User: The target is an unannotated protein from a freshwater metagenome, possibly one domain of it: MAPVQVRGIPVAEAFEPYLLDLVKKFKKAGIRADIDTSDDRMQKKIRNAQLEKIPYMMIVGEDDQKAGTVSFRYRNGDQKNGINVDQAIEEILLAIKNRTQI

The starting design is an 83-residue minibinder: QREFEALSNAEKVRIVVREMAESALGQRALESEDGLSGNEMYAAISEVEALTPAQRRFARRHAFLVQMALERELDRLRRLRRQ

Folding the sequences together gives this model.
Amino acid sequence: MAPVQVRGIPVAEAFEPYLLDLVKKFKKAGIRADIDTSDDRMQKKIRNAQLEKIPYMMIVGEDDQKAGTVSFRYRNGDQKNGINVDQAIEEILLAIKNRTQI
Amino acid sequence: QREFEALSNAEKVRIVVREMAESALGQRALESEDGLSGNEMYAAISEVEALTPAQRRFARRHAFLVQMALERELDRLRRLRRQ
């Protein structure tokens, strides 16, 4: 079980405030979450999260901020875009309770 | 413009990435081993004159995909320059 379950990765610093608010919501729900605020190449941020074995990368951009949604990249490489934030929290909490994630 | 919107996301990404790589910002990034940071890439979406409004909207909507693809394209072009 990774010490961080959800890593927030903004596509640019303009989206850091929205992402920090999401991290707070995830933490409030009992999910271990943080944010990568480095000004690095995106491939490096993804690789670092993979090396730390973080199961969920929470990626946000302009559409997510405007719609109040979030996009996820999973450790297996799958991606889901534009997910309702409360729904995403519920799905991750269920996965944690069932201990079905890898 | 309508023709662009009918393309697949993969084709749209390739068109946008080509324009960004050919831009002055993309050419400067080829001279650097560090490449483009996320902030530099996102700013370039607004600044690259060659992008049409439809291409710019697509790039902002899919900035993660565009950034990943642009990073790969710049790495490829650097390798070709060394040959």
């Amino acid at each position: 079980m990774a010490p961080v379950q959800v890593r927030g990765i903004p596509v640019a610093e303009a989206f850091e405030p929205y992402l920090l608010d999401l991290v707070k919501k995830f933490k409030k729900a009992g999910i271990r979450a943080d944010i990568d605020t480095s000004d690095d190449r995106m491939q490096k941020k993804i690789r670092n999260a993979q090396l730390e074995k973080i199961p969920y990368m929470m990626i946000v951009g302009e559409d997510d901020q405007k719609a109040g949604t979030v996009s996820f990249r999973y450790r297996n490489g799958d991606q889901k875009n534009g997910i309702n934030v409360d729904q995403a929290i519920e799905e991750i909490l269920l996965a944690i309770k069932n201990r079905t994630q890898i | 413009q309508r023709e662009f919107e009918a393309l697949s996301n993969a084709e749209k990404v390739r068109i946008v990435v080509r324009e960004m790589a050919e831009s002055a910002l993309g050419q400067r990034a080829l001279e650097s081993e560090d490449g483009l940071s996320g902030n530099e890439m996102y700013a370039a979406i607004s600044e690259v004159e060659a992008l049409t409004p439809a291409q710019r909207r697509f790039a902002r909507r899919h900035a993660f995909l565009v950034q990943m693809a642009l990073e790969r394209e710049l790495d490829r072009l650097r390798r070709l320059r060394r040959q």

Where does it sit?

Model: Two binder helices and a loop cover hydrophobic target residues, including Val11, Phe15, Met42 and Ile46. The site also holds the target's acidic Glu13, Asp39, Glu62 and Asp63, and basic Arg41. All structures and effects here come from comparing computed predictions, not from measurements.

User: What happens on mutating the binder's glycine 38 to serine and glutamine 67 to methionine?

Model: This mutant is a better predicted binder and becomes the running best. Ser38 keeps a backbone hydrogen bond to target Asp40, touches Met42 and adds a hydrogen bond to Lys45. Residue 67 shifts from target Met42 to Val11. Either mutation could be responsible.

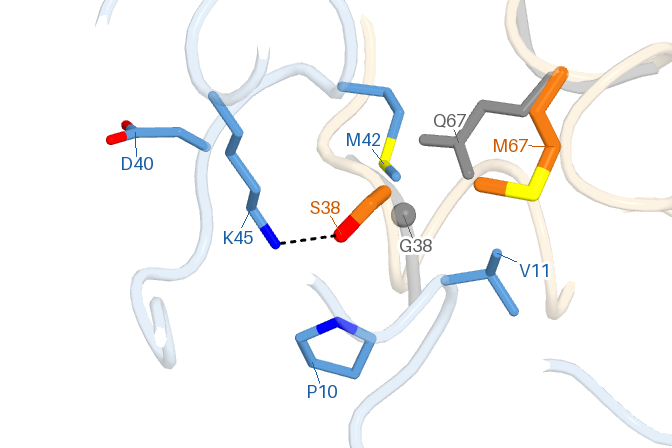
Glycine 38 to serine and glutamine 67 to methionine, old side chains gray and new orange, with target Val11, Asp40, Met42 and Lys45 blue. The close-ups each come from a single predicted structure, whose polar contacts are dashed; some don't hold up in repeat predictions, and the text doesn't count them.

User: Tyrosine 42 to tryptophan, with glutamate 71 to aspartate?

Model: The pair is predicted to improve binding and is carried forward. The larger ring still covers target Val11, Ala12 and Phe15, and also meets Glu62. The shorter Asp71 keeps the salt bridge to target Arg41, though a hydrogen bond to Gln43's backbone goes.

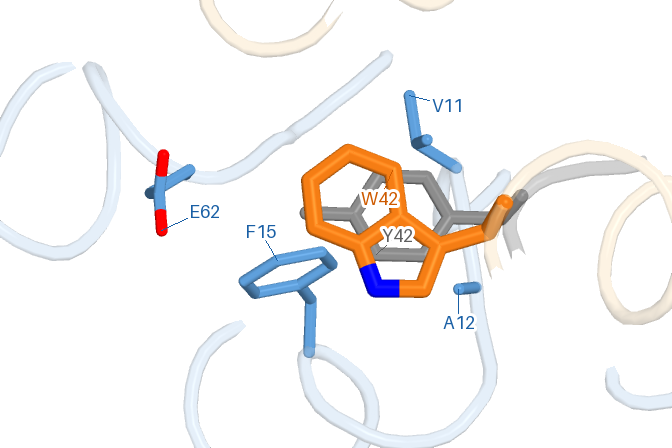
Tyrosine 42 to tryptophan, beside target Val11, Ala12, Phe15 and Glu62.

User: Arginine 60 to methionine, with arginine 61 to histidine?

Model: Expect a much weaker binder. Salt bridges to target Glu62 and Asp63 disappear, although His61 hydrogen-bonds to Asp63. This acidic patch probably favors a positive partner.

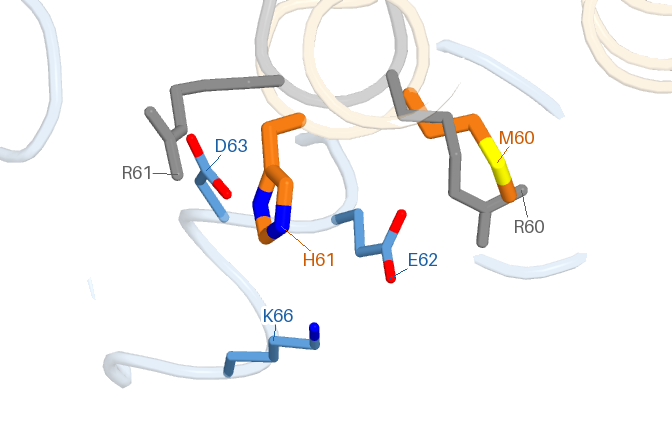
Arginine 60 to methionine and arginine 61 to histidine, near target Glu62 and Asp63.

User: Tryptophan 42 to tyrosine, with glutamine 55 to histidine?

Model: This is a poorer predicted binder. Tyr42 loses the contact with target Glu62. Neither residue at 55 steadily touches the target, so the smaller ring is the likelier cause.

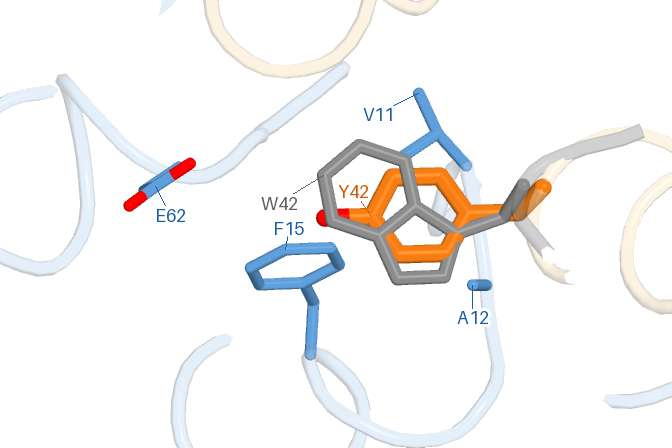
Tryptophan 42 to tyrosine, beside target Val11, Phe15 and Glu62.

User: Asparagine 39 to aspartate, with tryptophan 42 to tyrosine?

Model: These are predicted to impair binding greatly. Tyr42 again misses target Glu62, while binder residue 39 loses its hydrogen bond to target Asp39 and brings negative charge near that residue and Glu13. Repulsion plausibly adds to the cost.

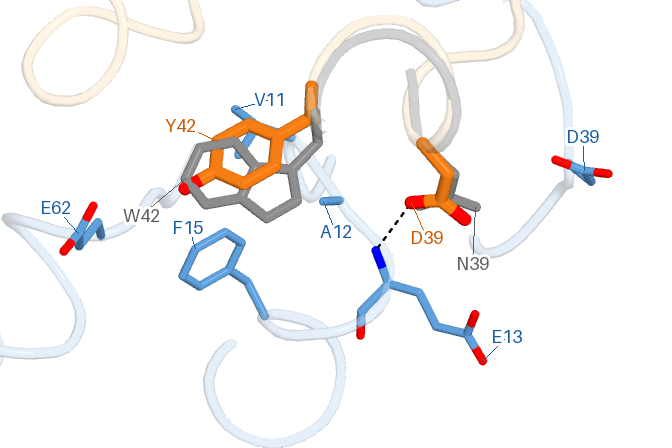
Asparagine 39 to aspartate and tryptophan 42 to tyrosine, with target Glu13, Phe15 and Asp39.

User: Aspartate 34 to glutamate, with aspartate 75 to glutamine?

Model: Predicted binding is about the same, so the running best stays. Residue 34 gives up a marginal contact with target Arg41, and residue 75 its salt bridge there. That bridge seems dispensable, perhaps because binder Asp71 also pairs with Arg41.

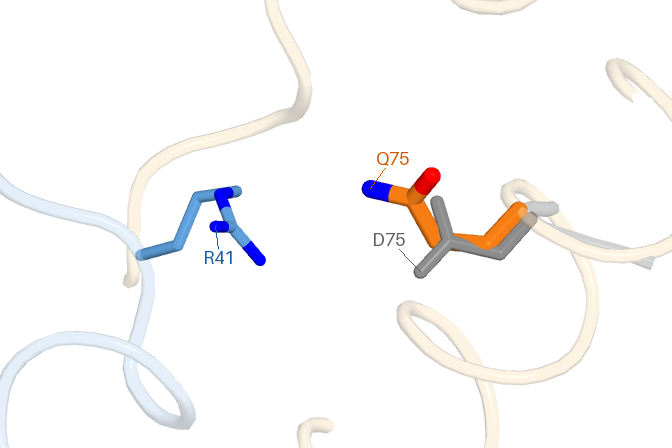
Aspartate 75 to glutamine, near target Arg41.

User: Tryptophan 42 to histidine, with arginine 61 to phenylalanine?

Model: The mutant is expected to be a far weaker binder. His42 no longer reaches target Val11 or Glu62, and Phe61 touches target Asp63 without pairing its charge. Binder Met68 also loses target Met42 and Gln43, so several losses may contribute.

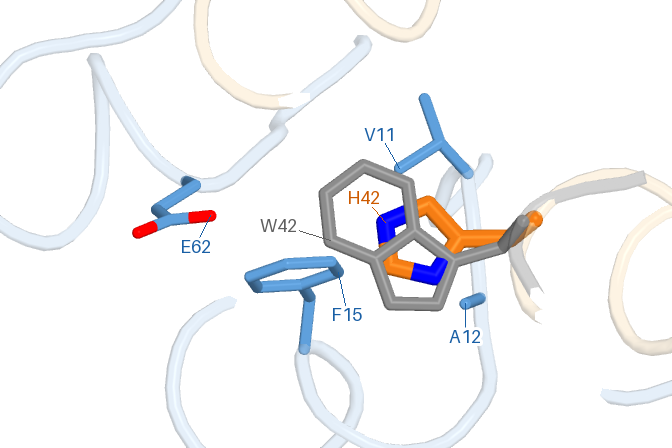
Tryptophan 42 to histidine, beside target Val11, Phe15 and Glu62.

User: Asparagine 39 to aspartate, with methionine 67 to glutamine?

Model: That makes a much poorer predicted binder. Gln67 hydrogen-bonds to the backbone of target Val11, but the new aspartate again faces target Glu13 and Asp39. Both mutants carrying it fare badly, which supports repulsion without isolating it.

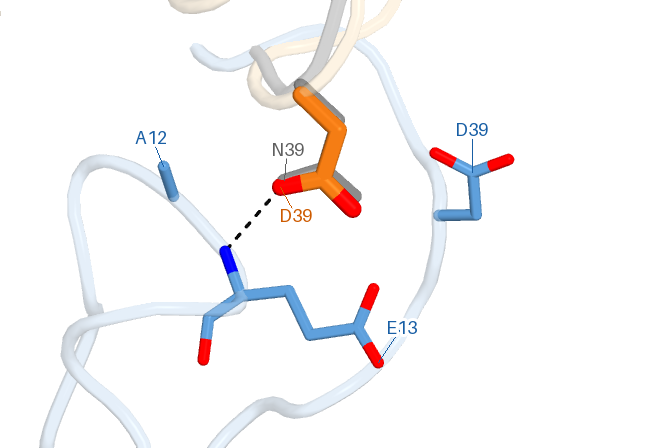
Asparagine 39 to aspartate, near target Ala12, Glu13 and Asp39.

User: Arginine 60 to asparagine, with aspartate 71 to glycine?

Model: Binding is predicted to be severely impaired. The side chains that paired with target Glu62 and Arg41 are gone, and glycine may destabilize the helix. The binder cannot be placed reliably, so its new contacts are unknown.

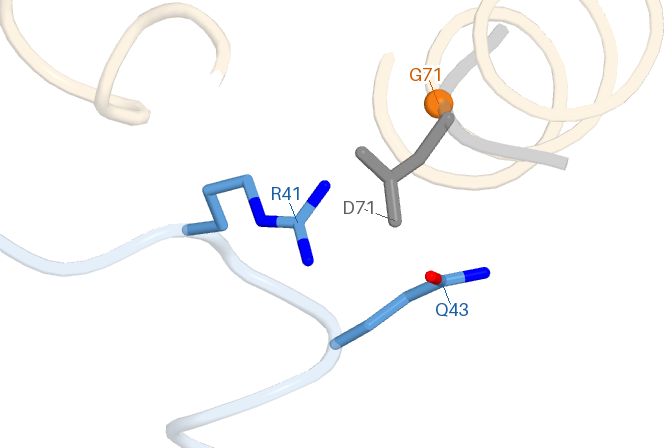
Aspartate 71 to glycine, with target Arg41 and Gln43.

User: Aspartate 34 to glutamate, with arginine 61 to glutamine?

Model: Expected binding hardly changes, and neither is kept. Glu34 has no steady partner, and Gln61 only grazes target Asp63. That salt bridge thus looks expendable, suggesting that the earlier losses involving binder position 61 owe more to positions 60 and 42, or to the rings introduced at 61.

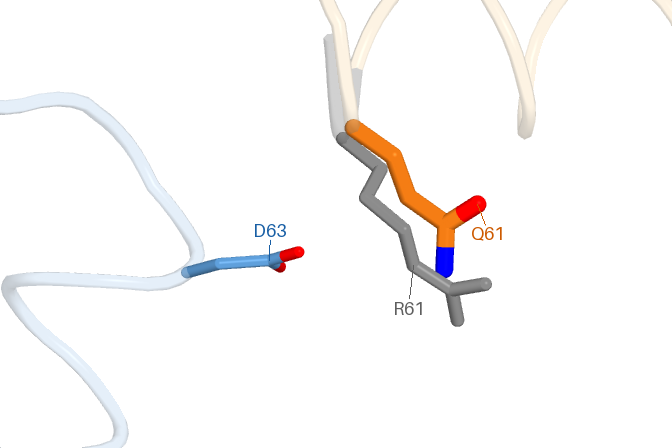
Arginine 61 to glutamine, near target Asp63.

User: Glycine 35 to glutamine, with serine 38 to valine?

Model: This should be a much weaker binder, by prediction. Gln35 rests against target Arg41 and Val38 against Met42, but serine's hydrogen bonds to target Lys45 and the Val11 backbone vanish. Losing the hydroxyl may matter, as may losing a flexible loop glycine.

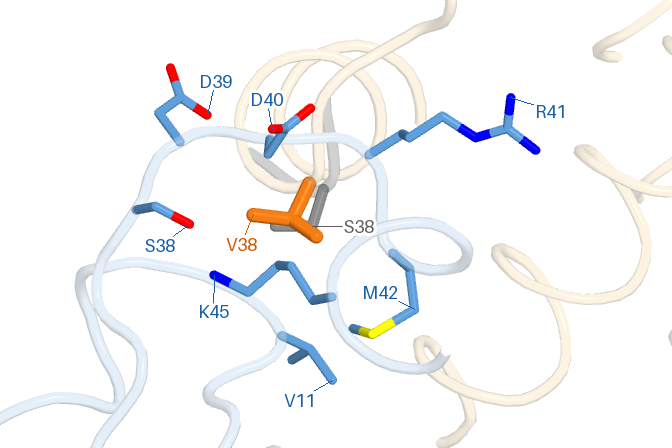
Serine 38 to valine, among target Val11, Asp40, Met42 and Lys45.

User: Serine 37 to tyrosine, with phenylalanine 64 to tryptophan?

Model: Together they are predicted to impair binding sharply. Tyr37 reaches target Arg41 but forfeits the hydrogen bond to Asp39. Trp64 keeps the contacts with target Met42, Ile46, Ile59 and Gln79, adding Arg73. The lost bond or the extra bulk could be the cause.

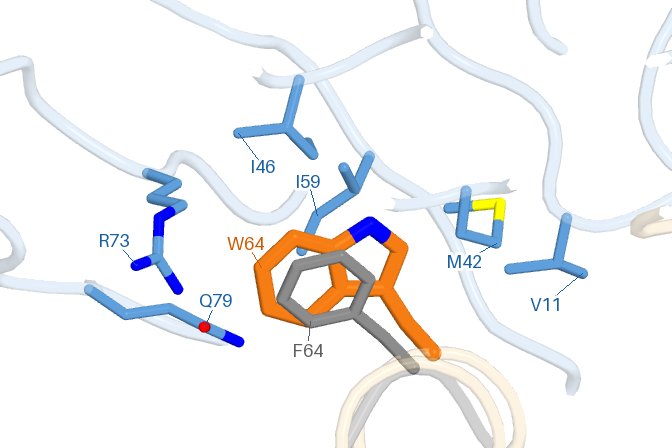
Phenylalanine 64 to tryptophan, among target Met42, Ile46, Ile59 and Arg73.

User: Methionine 67 to phenylalanine, with methionine 68 to isoleucine?

Model: The result is a poorer predicted binder. Phe67 touches target Met42 as well as Val11, but Ile68 retains only target Ile46, losing Met42 and Gln43. Methionine's long, flexible chain may fit this surface better.

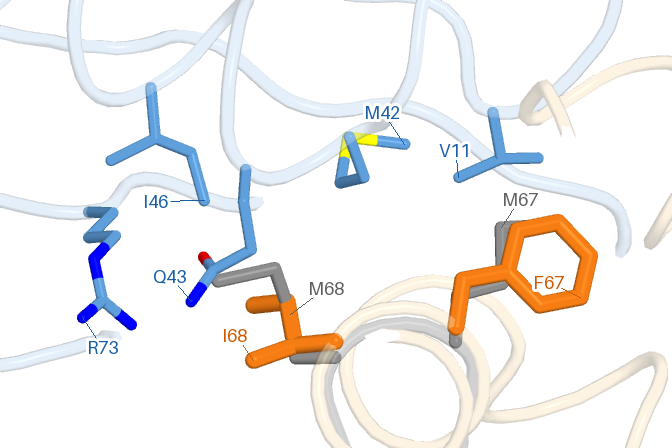
Methionine 67 to phenylalanine and methionine 68 to isoleucine, with target Val11, Met42, Gln43 and Ile46.

User: Leucine 65 to asparagine, with arginine 72 to aspartate?

Model: This mutant is expected to be a stronger binder and becomes the running best. Neither position had a steady target contact; now Asn65 hydrogen-bonds to target Gln79, and Asp72 to target Gln43. Either polar partner for these amides could supply the gain, which comes despite binder Trp42 losing target Glu62.

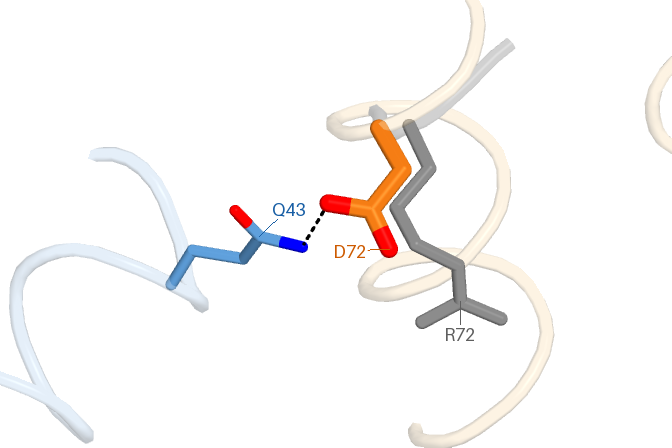
Arginine 72 to aspartate, beside target Gln43.

User: Serine 46 to asparagine, with valine 48 to isoleucine?

Model: Predicted binding stays level, and the running best stands. Neither position steadily contacts the target, before or after.

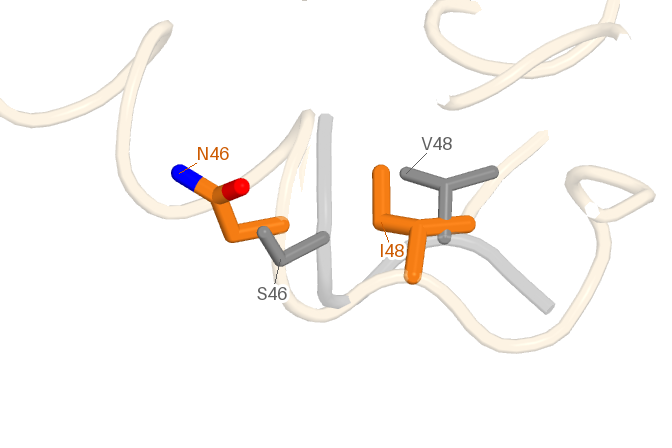
Serine 46 to asparagine and valine 48 to isoleucine, with no target residue nearby.

User: Arginine 28 to alanine, with glutamate 47 to threonine?

Model: No real change in binding is predicted, so neither is kept. Both remove charges outside the interface.

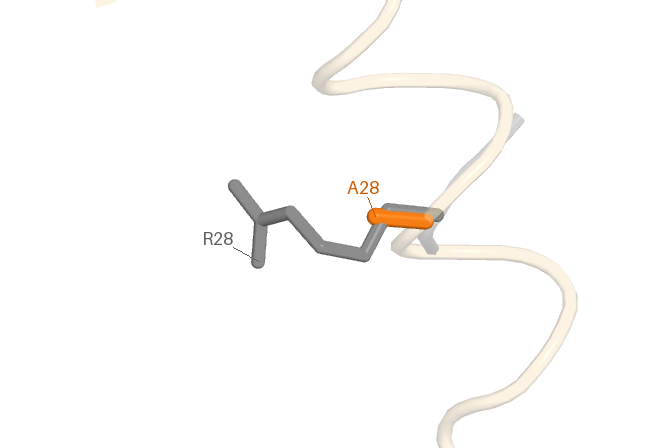
Arginine 28 to alanine, away from the target.

User: Serine 46 to asparagine, with arginine 57 to glutamate?

Model: This is a comparable predicted binder and is not carried forward. Even with the charge at 57 reversed, neither position engages the target.

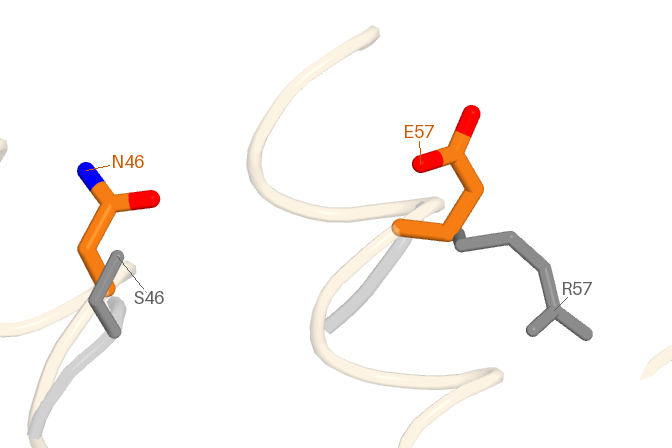
Serine 46 to asparagine and arginine 57 to glutamate, with no target residue close by.

User: Leucine 25 to threonine, with arginine 28 to alanine?

Model: Expected binding is essentially unchanged, as is the running best. Both sit on a helix outside the interface.

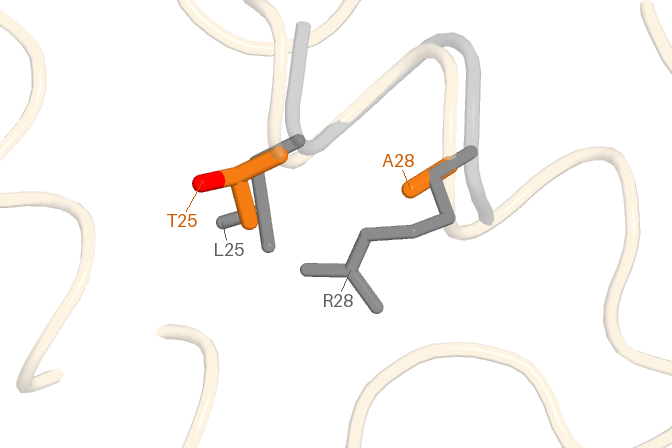
Leucine 25 to threonine and arginine 28 to alanine, away from the target.

User: Which design is best overall?

Model: The one combining glycine 38 to serine, tyrosine 42 to tryptophan, leucine 65 to asparagine, glutamine 67 to methionine, glutamate 71 to aspartate and arginine 72 to aspartate. It is a far better predicted binder than the start, with a confidently modelled interface.

Its sequence is: QREFEALSNAEKVRIVVREMAESALGQRALESEDGLSSNEMWAAISEVEALTPAQRRFARRHAFNVMMALDDELDRLRRLRRQ

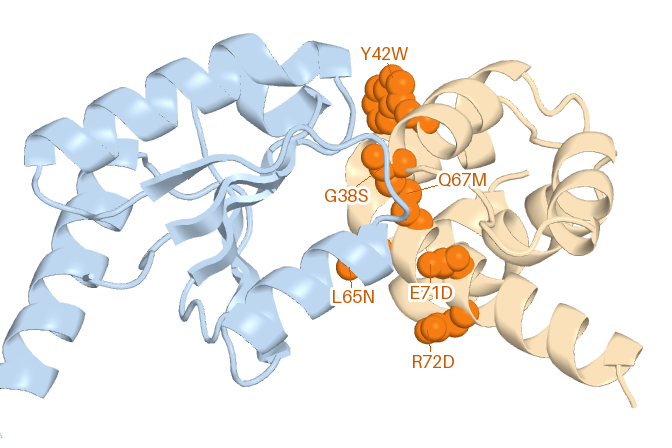
The whole complex, target pale blue and binder pale orange, with side chains that differ from the start as orange spheres.

User: What does this target want from a binder?

Model: Since mutations come in pairs, individual roles are inferred. The predictions favor a hydrophobic center: a large ring, Trp42, over target Val11, Ala12 and Phe15; Phe64 against target Met42, Ile46 and Ile59; and flexible methionines at binder positions 67 and 68.

Around it they favor small, neutral hydrogen-bonding residues, the binder's Ser37, Ser38 and Asn39, plus Asn65 and Asp72 for target Gln79 and Gln43. Binder Arg60 and Asp71 complement the charges of target Glu62 and Arg41, while the salt bridges from binder positions 61 and 75 each seem optional.

They disfavor an acid at binder position 39, smaller rings at 42, and pairs of mutations that remove Arg60, enlarge 35 and 38 or 37 and 64, or replace both methionines. Changes that stay clear of the target make little predicted difference.